# Editing a nanobody against Bacillus FtsK

The target was a sequence, possibly a single domain, from the Bacillus DNA translocase FtsK (SpoIIIE), and the binder was a 119-residue nanobody.

Target sequence: MKKYEISFIVFLRRRTMEEKIKEYVDRIYEPVKEWVITRKIISTTMLQRRFRIGYTRAARIINRLEENNIIEPREGRGPRKVLANK

Starting nanobody: QVQLVESGGGLVQAGGTLKLSCAASGSISRFNSMAWYRQAPGKQRELVASITRDGSTLYADSVKGRFTISKDNAENTLYLRMNSLKPEDTAVYYCKANRRTGGGIKYYWGQGTQVTVSS

Modelled complex:
């Protein structure tokens, strides 16, 4: 009995954390994109420092920029070329 | 899986208009974004315009005000209307679609359609 309750509680807590991160990323994505398109390259570190956000939020923004054709696909851990300038 | 086929390219005089189409073999409403890219001989492929699932658009500075990207979810087709064409717009134009999956982002590319603008 307790095993199922613990698993369910852990599942709910994890989902809530993911929802909070998603809400924050959704809220700031457009202002971040508007800044990114003024750059030649971008990295998670640049986002973290410019917008004072943690790695997880910066990484999710980077993924969204990639899927929306703003930056080049991942080739490693280095900075990404910005495809849509100005 | 999903196939993208461009059409509408051709030879046109400077100042002319062309409308490119990209027909998808499946529902385009499932893509996170679609885009037009172009590549001129000896140059790197570049983004021309993109459109997100929710309709937000972005254009390269070189085409802003002259080109319009649009899509029709019912027809599963992406469009690029190109006005005031210049010889510098001569390139192969490619359709691209991006889909977020559980394992990452999946990319789909068309074969390209040639656009040639004569002076």

The site centred on the target's helical residues N63, R64, E66, E67 and N68, with loop residues including N69, P73 and L83 to N85. Numbering runs sequentially along each chain, without an antibody scheme, and every edited position belongs to the binder.

All structures and binding outcomes here were computed, and none was measured. Each variant was built from and compared with the current lead, initially the starting nanobody.

## 1. Position 100

Changing R to L at position 100 decreased the predicted affinity. This CDR3 arginine had formed a salt bridge with target E67 and rested against target N63. The variant could not be placed reliably, perhaps because leucine has no charge to pair with the glutamate.

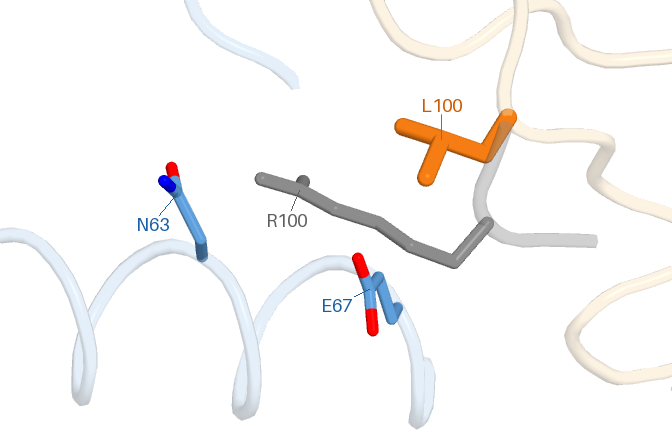
R to L at position 100 near N63 and E67, with the old side chain gray, the new one orange and target residues blue. In every panel, a dashed line is a polar contact in that particular model; some don't hold up in repeat predictions, and the text doesn't count them.

## 2. Positions 105 and 107

Once I to P at position 105 and Y to R at position 107 were introduced, the modelled interaction weakened. In CDR3, I105 had lain against target E66 and E67, while Y107 hydrogen-bonded to E66 and covered target P73. The new binding mode was uncertain; proline's backbone constraint or the missing aromatic ring could have mattered.

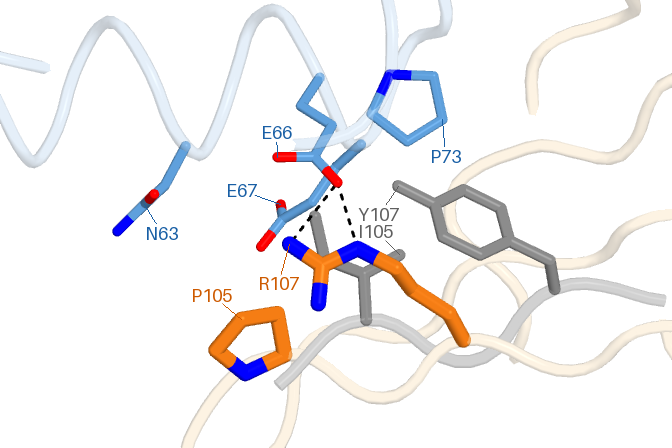
I to P at position 105 and Y to R at position 107, near target N63, E66, E67 and P73.

## 3. Positions 32 and 98

Predicted binding after N to Y at position 32 and N to R at position 98 was weaker. N32 in CDR1 had hydrogen-bonded to target E67, and N98 in CDR3 to the E67 backbone and target N69. No dependable arrangement emerged, possibly because larger side chains crowded these close polar contacts.

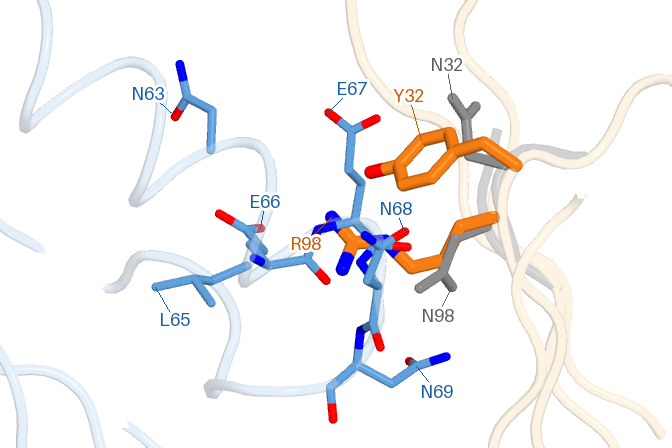
N to Y at position 32 and N to R at position 98, overlaid on the lead's pose near target E67 and N69.

## 4. Positions 32, 33 and 107

With N to D at position 32, S to R at position 33 and Y to W at position 107, the modelled complex seemed more loosely bound. Its geometry was unresolved. Aspartate may have repelled target E67, or arginine may have overfilled the space where S33 bonded to the E67 backbone and target N69. Tryptophan also removed the tyrosine hydroxyl.

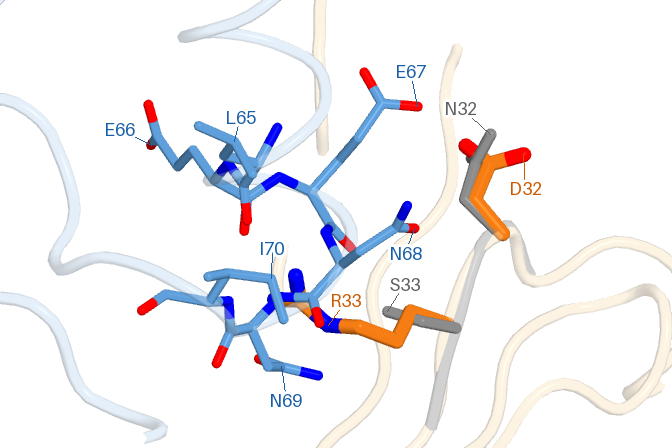
N to D at position 32 and S to R at position 33, overlaid on the lead's pose near target E66 to N69.

## 5. Positions 33, 52 and 107

Predicted affinity following S to N at position 33, T to P at position 52 and Y to D at position 107 turned out lower. The edits replaced two hydrogen-bonding residues and a CDR2 threonine that grazed target N68. Placement was unreliable, and repulsion between D107 and target E66 was only one possible cause.

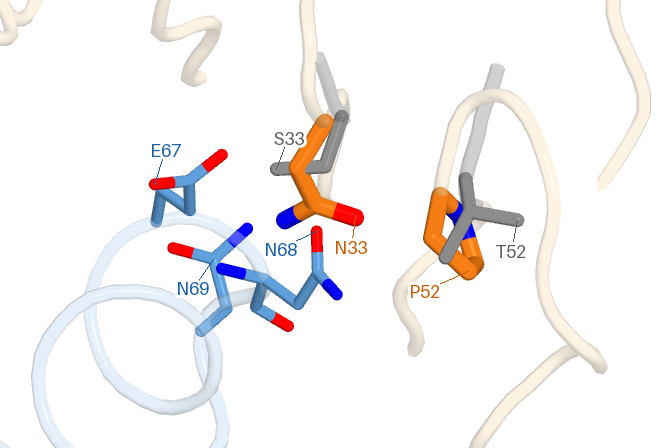
S to N at position 33 and T to P at position 52, overlaid on the lead's pose near target E67, N68 and N69.

## 6. Positions 52 and 100

Changing T to F at position 52 and R to K at position 100 decreased the predicted affinity. Lysine kept the charge suited to target E67 but lacked arginine's broad hydrogen-bonding tip, while phenylalanine added bulk near target N68. Without a trustworthy structure, neither could be singled out.

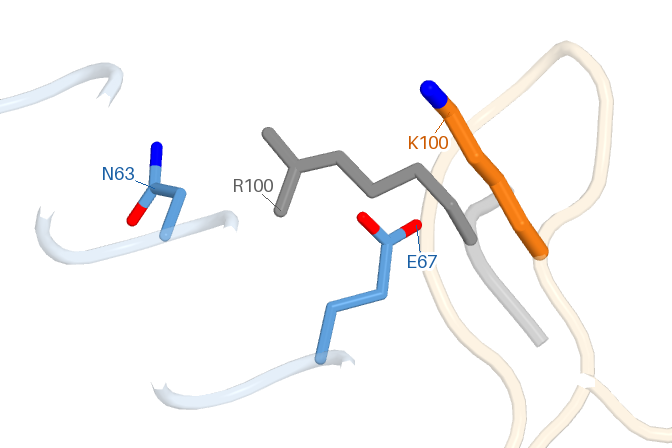
R to K at position 100, near target N63 and E67.

## 7. Position 33

Once S to G at position 33 was introduced, the modelled interaction weakened. Serine had bonded to target N69 and the E67 backbone, and the glycine variant found no convincing fit. Smallness alone seemed insufficient, suggesting that the hydroxyl mattered.

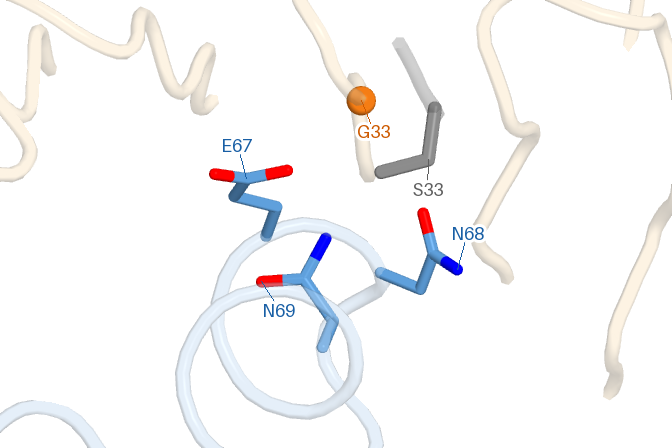
S to G at position 33, near target E67, N68 and N69.

## 8. Positions 34 and 54

Predicted binding after M to L at position 34 and D to E at position 54 was stronger, and this variant became the current lead. Both residues at position 34, in CDR1, only brushed target N69, and neither at position 54, in CDR2, held a lasting contact. Binder N32 even lost its hydrogen bond to target E67, so the contacts did not explain the gain.

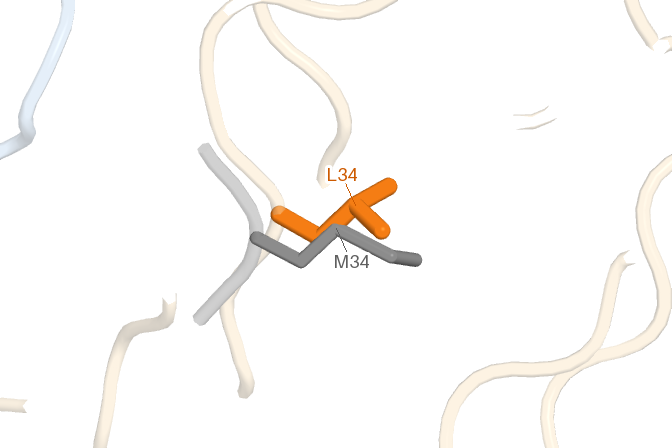
M to L at position 34, with no target residue close enough to draw.

## 9. Positions 101 and 104

With T to R at position 101 and G to R at position 104, the modelled complex seemed about as tightly bound. Neither CDR3 position consistently touched the target before or after, although binder R100 gained a hydrogen bond to the target's N63 backbone. The edits were not kept.

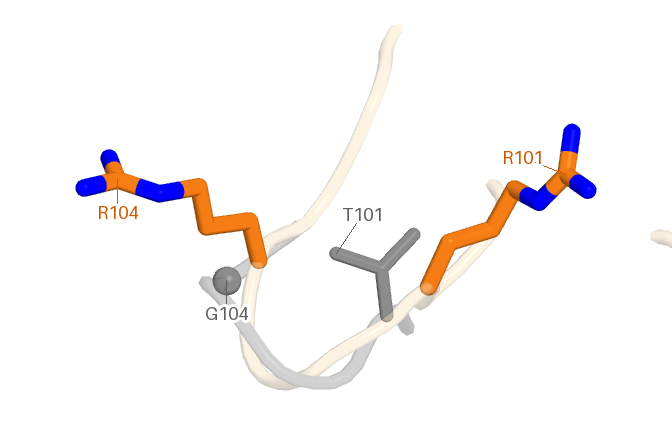
T to R at position 101 and G to R at position 104, with no target residue close enough to draw.

## 10. Position 107

Predicted affinity following Y to H at position 107 turned out essentially unchanged. Histidine, another polar ring, preserved the hydrogen bond to target E66 and the packing against E66 and P73. Binder T52 lost its contact with target N68. The current lead kept tyrosine.

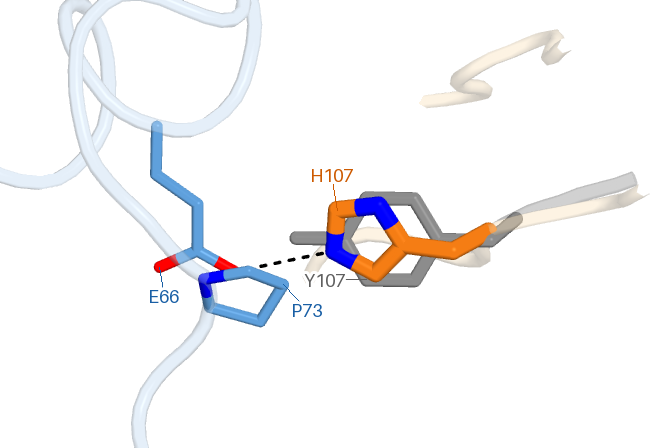
Y to H at position 107, near target E66 and P73.

## 11. Positions 50, 56 and 100

Changing S to D at position 50, S to D at position 56 and R to K at position 100 greatly decreased the predicted affinity. In CDR2, S50 had sat against target N69 and S56 had skimmed target K33. No reliable complex emerged. Burying a charge at position 50 may have been costly, as may weakening R100's pairing with target E67.

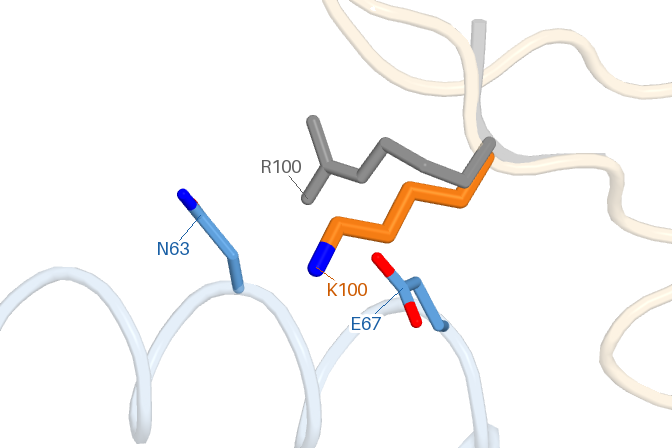
R to K at position 100, overlaid on the lead's pose near target N63 and E67.

## 12. Positions 58, 104 and 107

Once L to Y at position 58, G to R at position 104 and Y to H at position 107 were introduced, the modelled interaction strengthened. All three entered the current lead. Y58, in CDR2, kept leucine's packing against target A84 and added a hydrogen bond to the target's N85 backbone. R104 made no persistent contact, and H107 reproduced tyrosine's contacts. The added bond was a plausible explanation, but that edit was never tested alone.

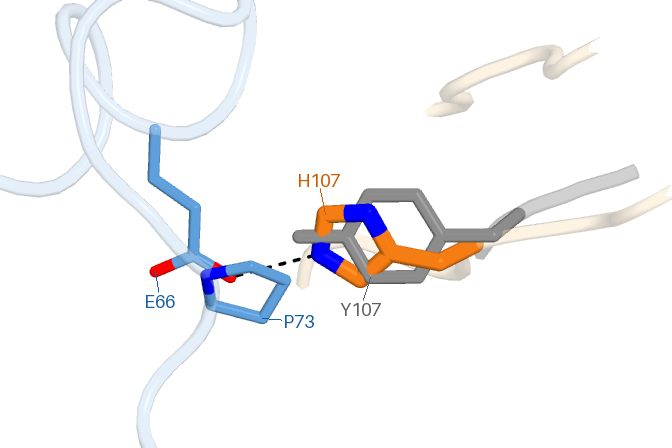
Y to H at position 107, beside target E66 and P73.

## 13. Positions 96, 98 and 107

Predicted binding after K to W at position 96, N to T at position 98 and H to W at position 107 was much weaker. K96 and N98 had both hydrogen-bonded to target N69, and H107 to target E66. The variant's position was uncertain; two bulky rings and a shortened polar side chain may have disrupted this CDR3 network.

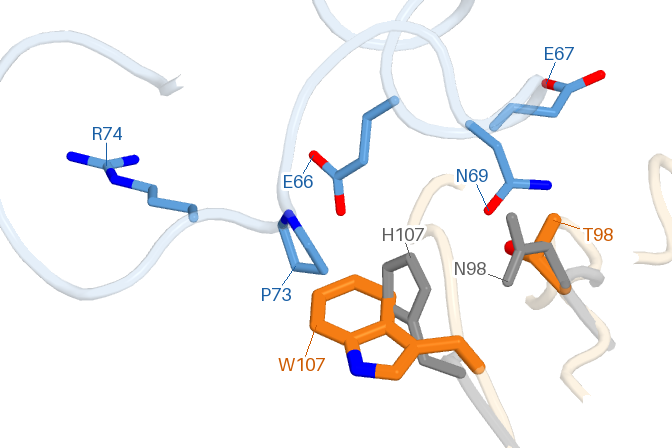
N to T at position 98 and H to W at position 107, overlaid on the lead's pose near target E66, E67, N69 and P73.

## 14. Position 105

With I to L at position 105, the modelled complex seemed far more loosely bound. Leucine still met target E66 and E67 but lost isoleucine's contact with target N63. The two are isomers, so shape probably mattered, although one lost contact hardly explained so large a drop.

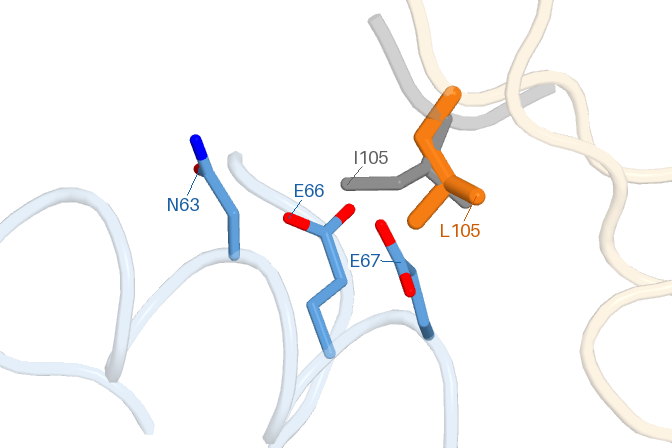
I to L at position 105, near target N63, E66 and E67.

## 15. Position 100

Predicted affinity following R to D at position 100 turned out much lower. Arginine's salt-bridge partner, target E67, would now have faced a like charge. That repulsion offered a likely reason, though the variant had no well-defined placement.

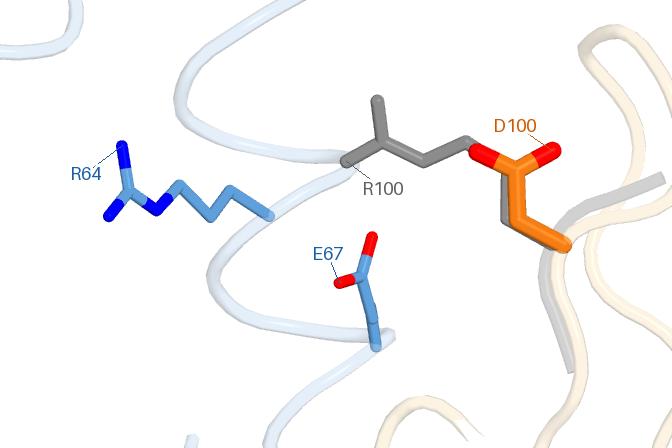
R to D at position 100, overlaid on the lead's pose near target R64 and E67.

## 16. Positions 58, 100 and 107

Changing Y to R at position 58, R to H at position 100 and H to N at position 107 sharply decreased the predicted affinity. The edits removed the rings against target A84 and P73 and put a shorter, mostly neutral residue opposite target E67. The structure was too uncertain to separate these effects.

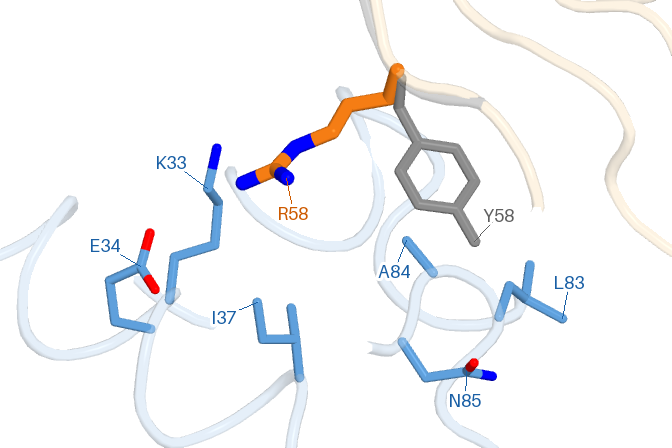
Y to R at position 58, overlaid on the lead's pose near target L83, A84 and N85.

## 17. Positions 58 and 105

Once Y to G at position 58 and I to V at position 105 were introduced, the modelled interaction weakened. Glycine gave up the contacts with target A84 and N85, while the shorter valine kept target E66 and E67 but no longer reached N63. Either loss could have contributed.

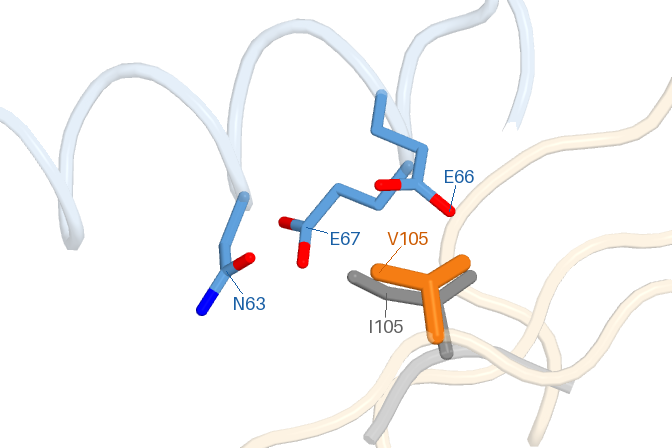
I to V at position 105, near target N63, E66 and E67.

## 18. Position 31

Predicted binding after F to L at position 31 was stronger, making this variant the current lead. Neither side chain steadily touched the target, so the contacts gave no explanation. An indirect effect on the shape of CDR1 was possible.

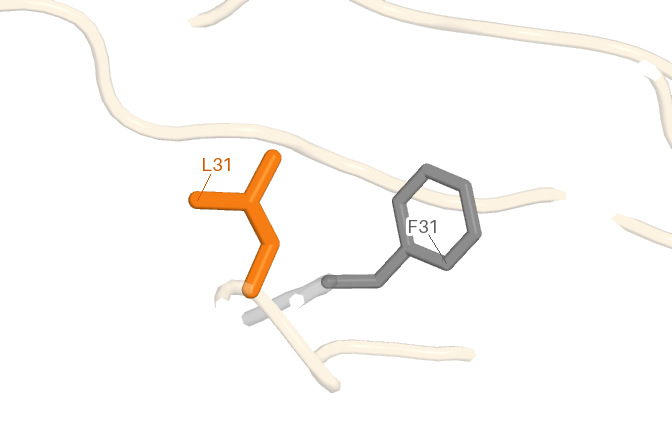
F to L at position 31, with no target residue close enough to draw.

## 19. Position 58

With Y to R at position 58, the modelled complex seemed much more loosely bound. Arginine hydrogen-bonded to the backbones of target N69 and L83 and leaned on target I70, but abandoned A84 and N85. These new contacts apparently could not replace tyrosine's fit, and the edit was dropped.

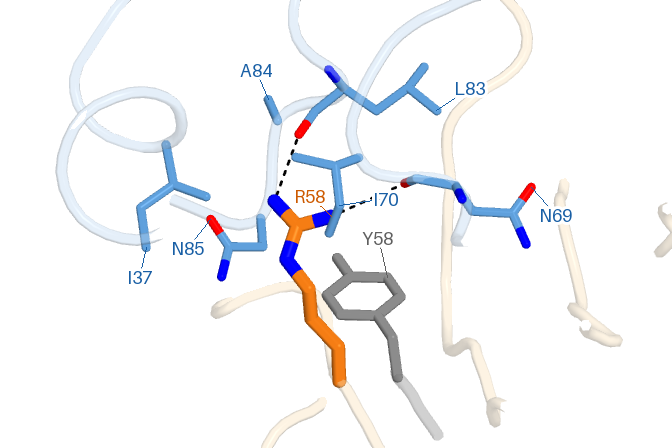
Y to R at position 58, near target N69, I70 and L83 to N85.

## What the predictions favored

The best design was variant 18, predicted to bind far better than the start, with a moderately confident interface. It carried L31, L34, E54, Y58, R104 and H107.

Final nanobody: QVQLVESGGGLVQAGGTLKLSCAASGSISRLNSLAWYRQAPGKQRELVASITREGSTYYADSVKGRFTISKDNAENTLYLRMNSLKPEDTAVYYCKANRRTGGRIKHYWGQGTQVTVSS

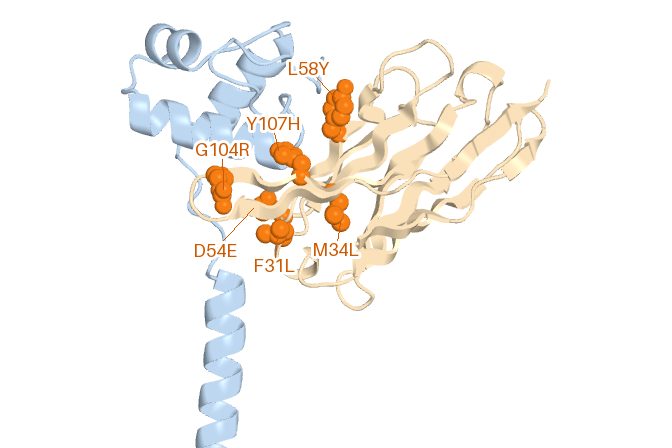
The final complex, with the target pale blue, the binder pale orange and side chains differing from the start as orange spheres.

In the final model, binder R100 and R53 formed salt bridges with target E23 and E67, despite lying near the like-charged target R64. That arginine paired with binder E54, a contact not seen when the edit was introduced. In the framework, Y37 hydrogen-bonded to target N69, and L47 lay against target N69, L83 and A84.

The predictions favored arginine at binder position 100 for the acidic patch, and compact hydrogen-bonding residues, S33 and N98, for the target's E67 to N69 turn. They favored isoleucine at 105 against target E66 and E67, tyrosine or histidine at 107 between target E66 and P73, and tyrosine at 58 beside target A84 and N85. Leucine at 31 helped for reasons unknown.

They argued against leucine or aspartate at 100, glycine at 33, leucine at 105 and arginine at 58, each tested alone. Bulky replacements around target N69 also looked unfavorable, though that evidence came only from combined edits.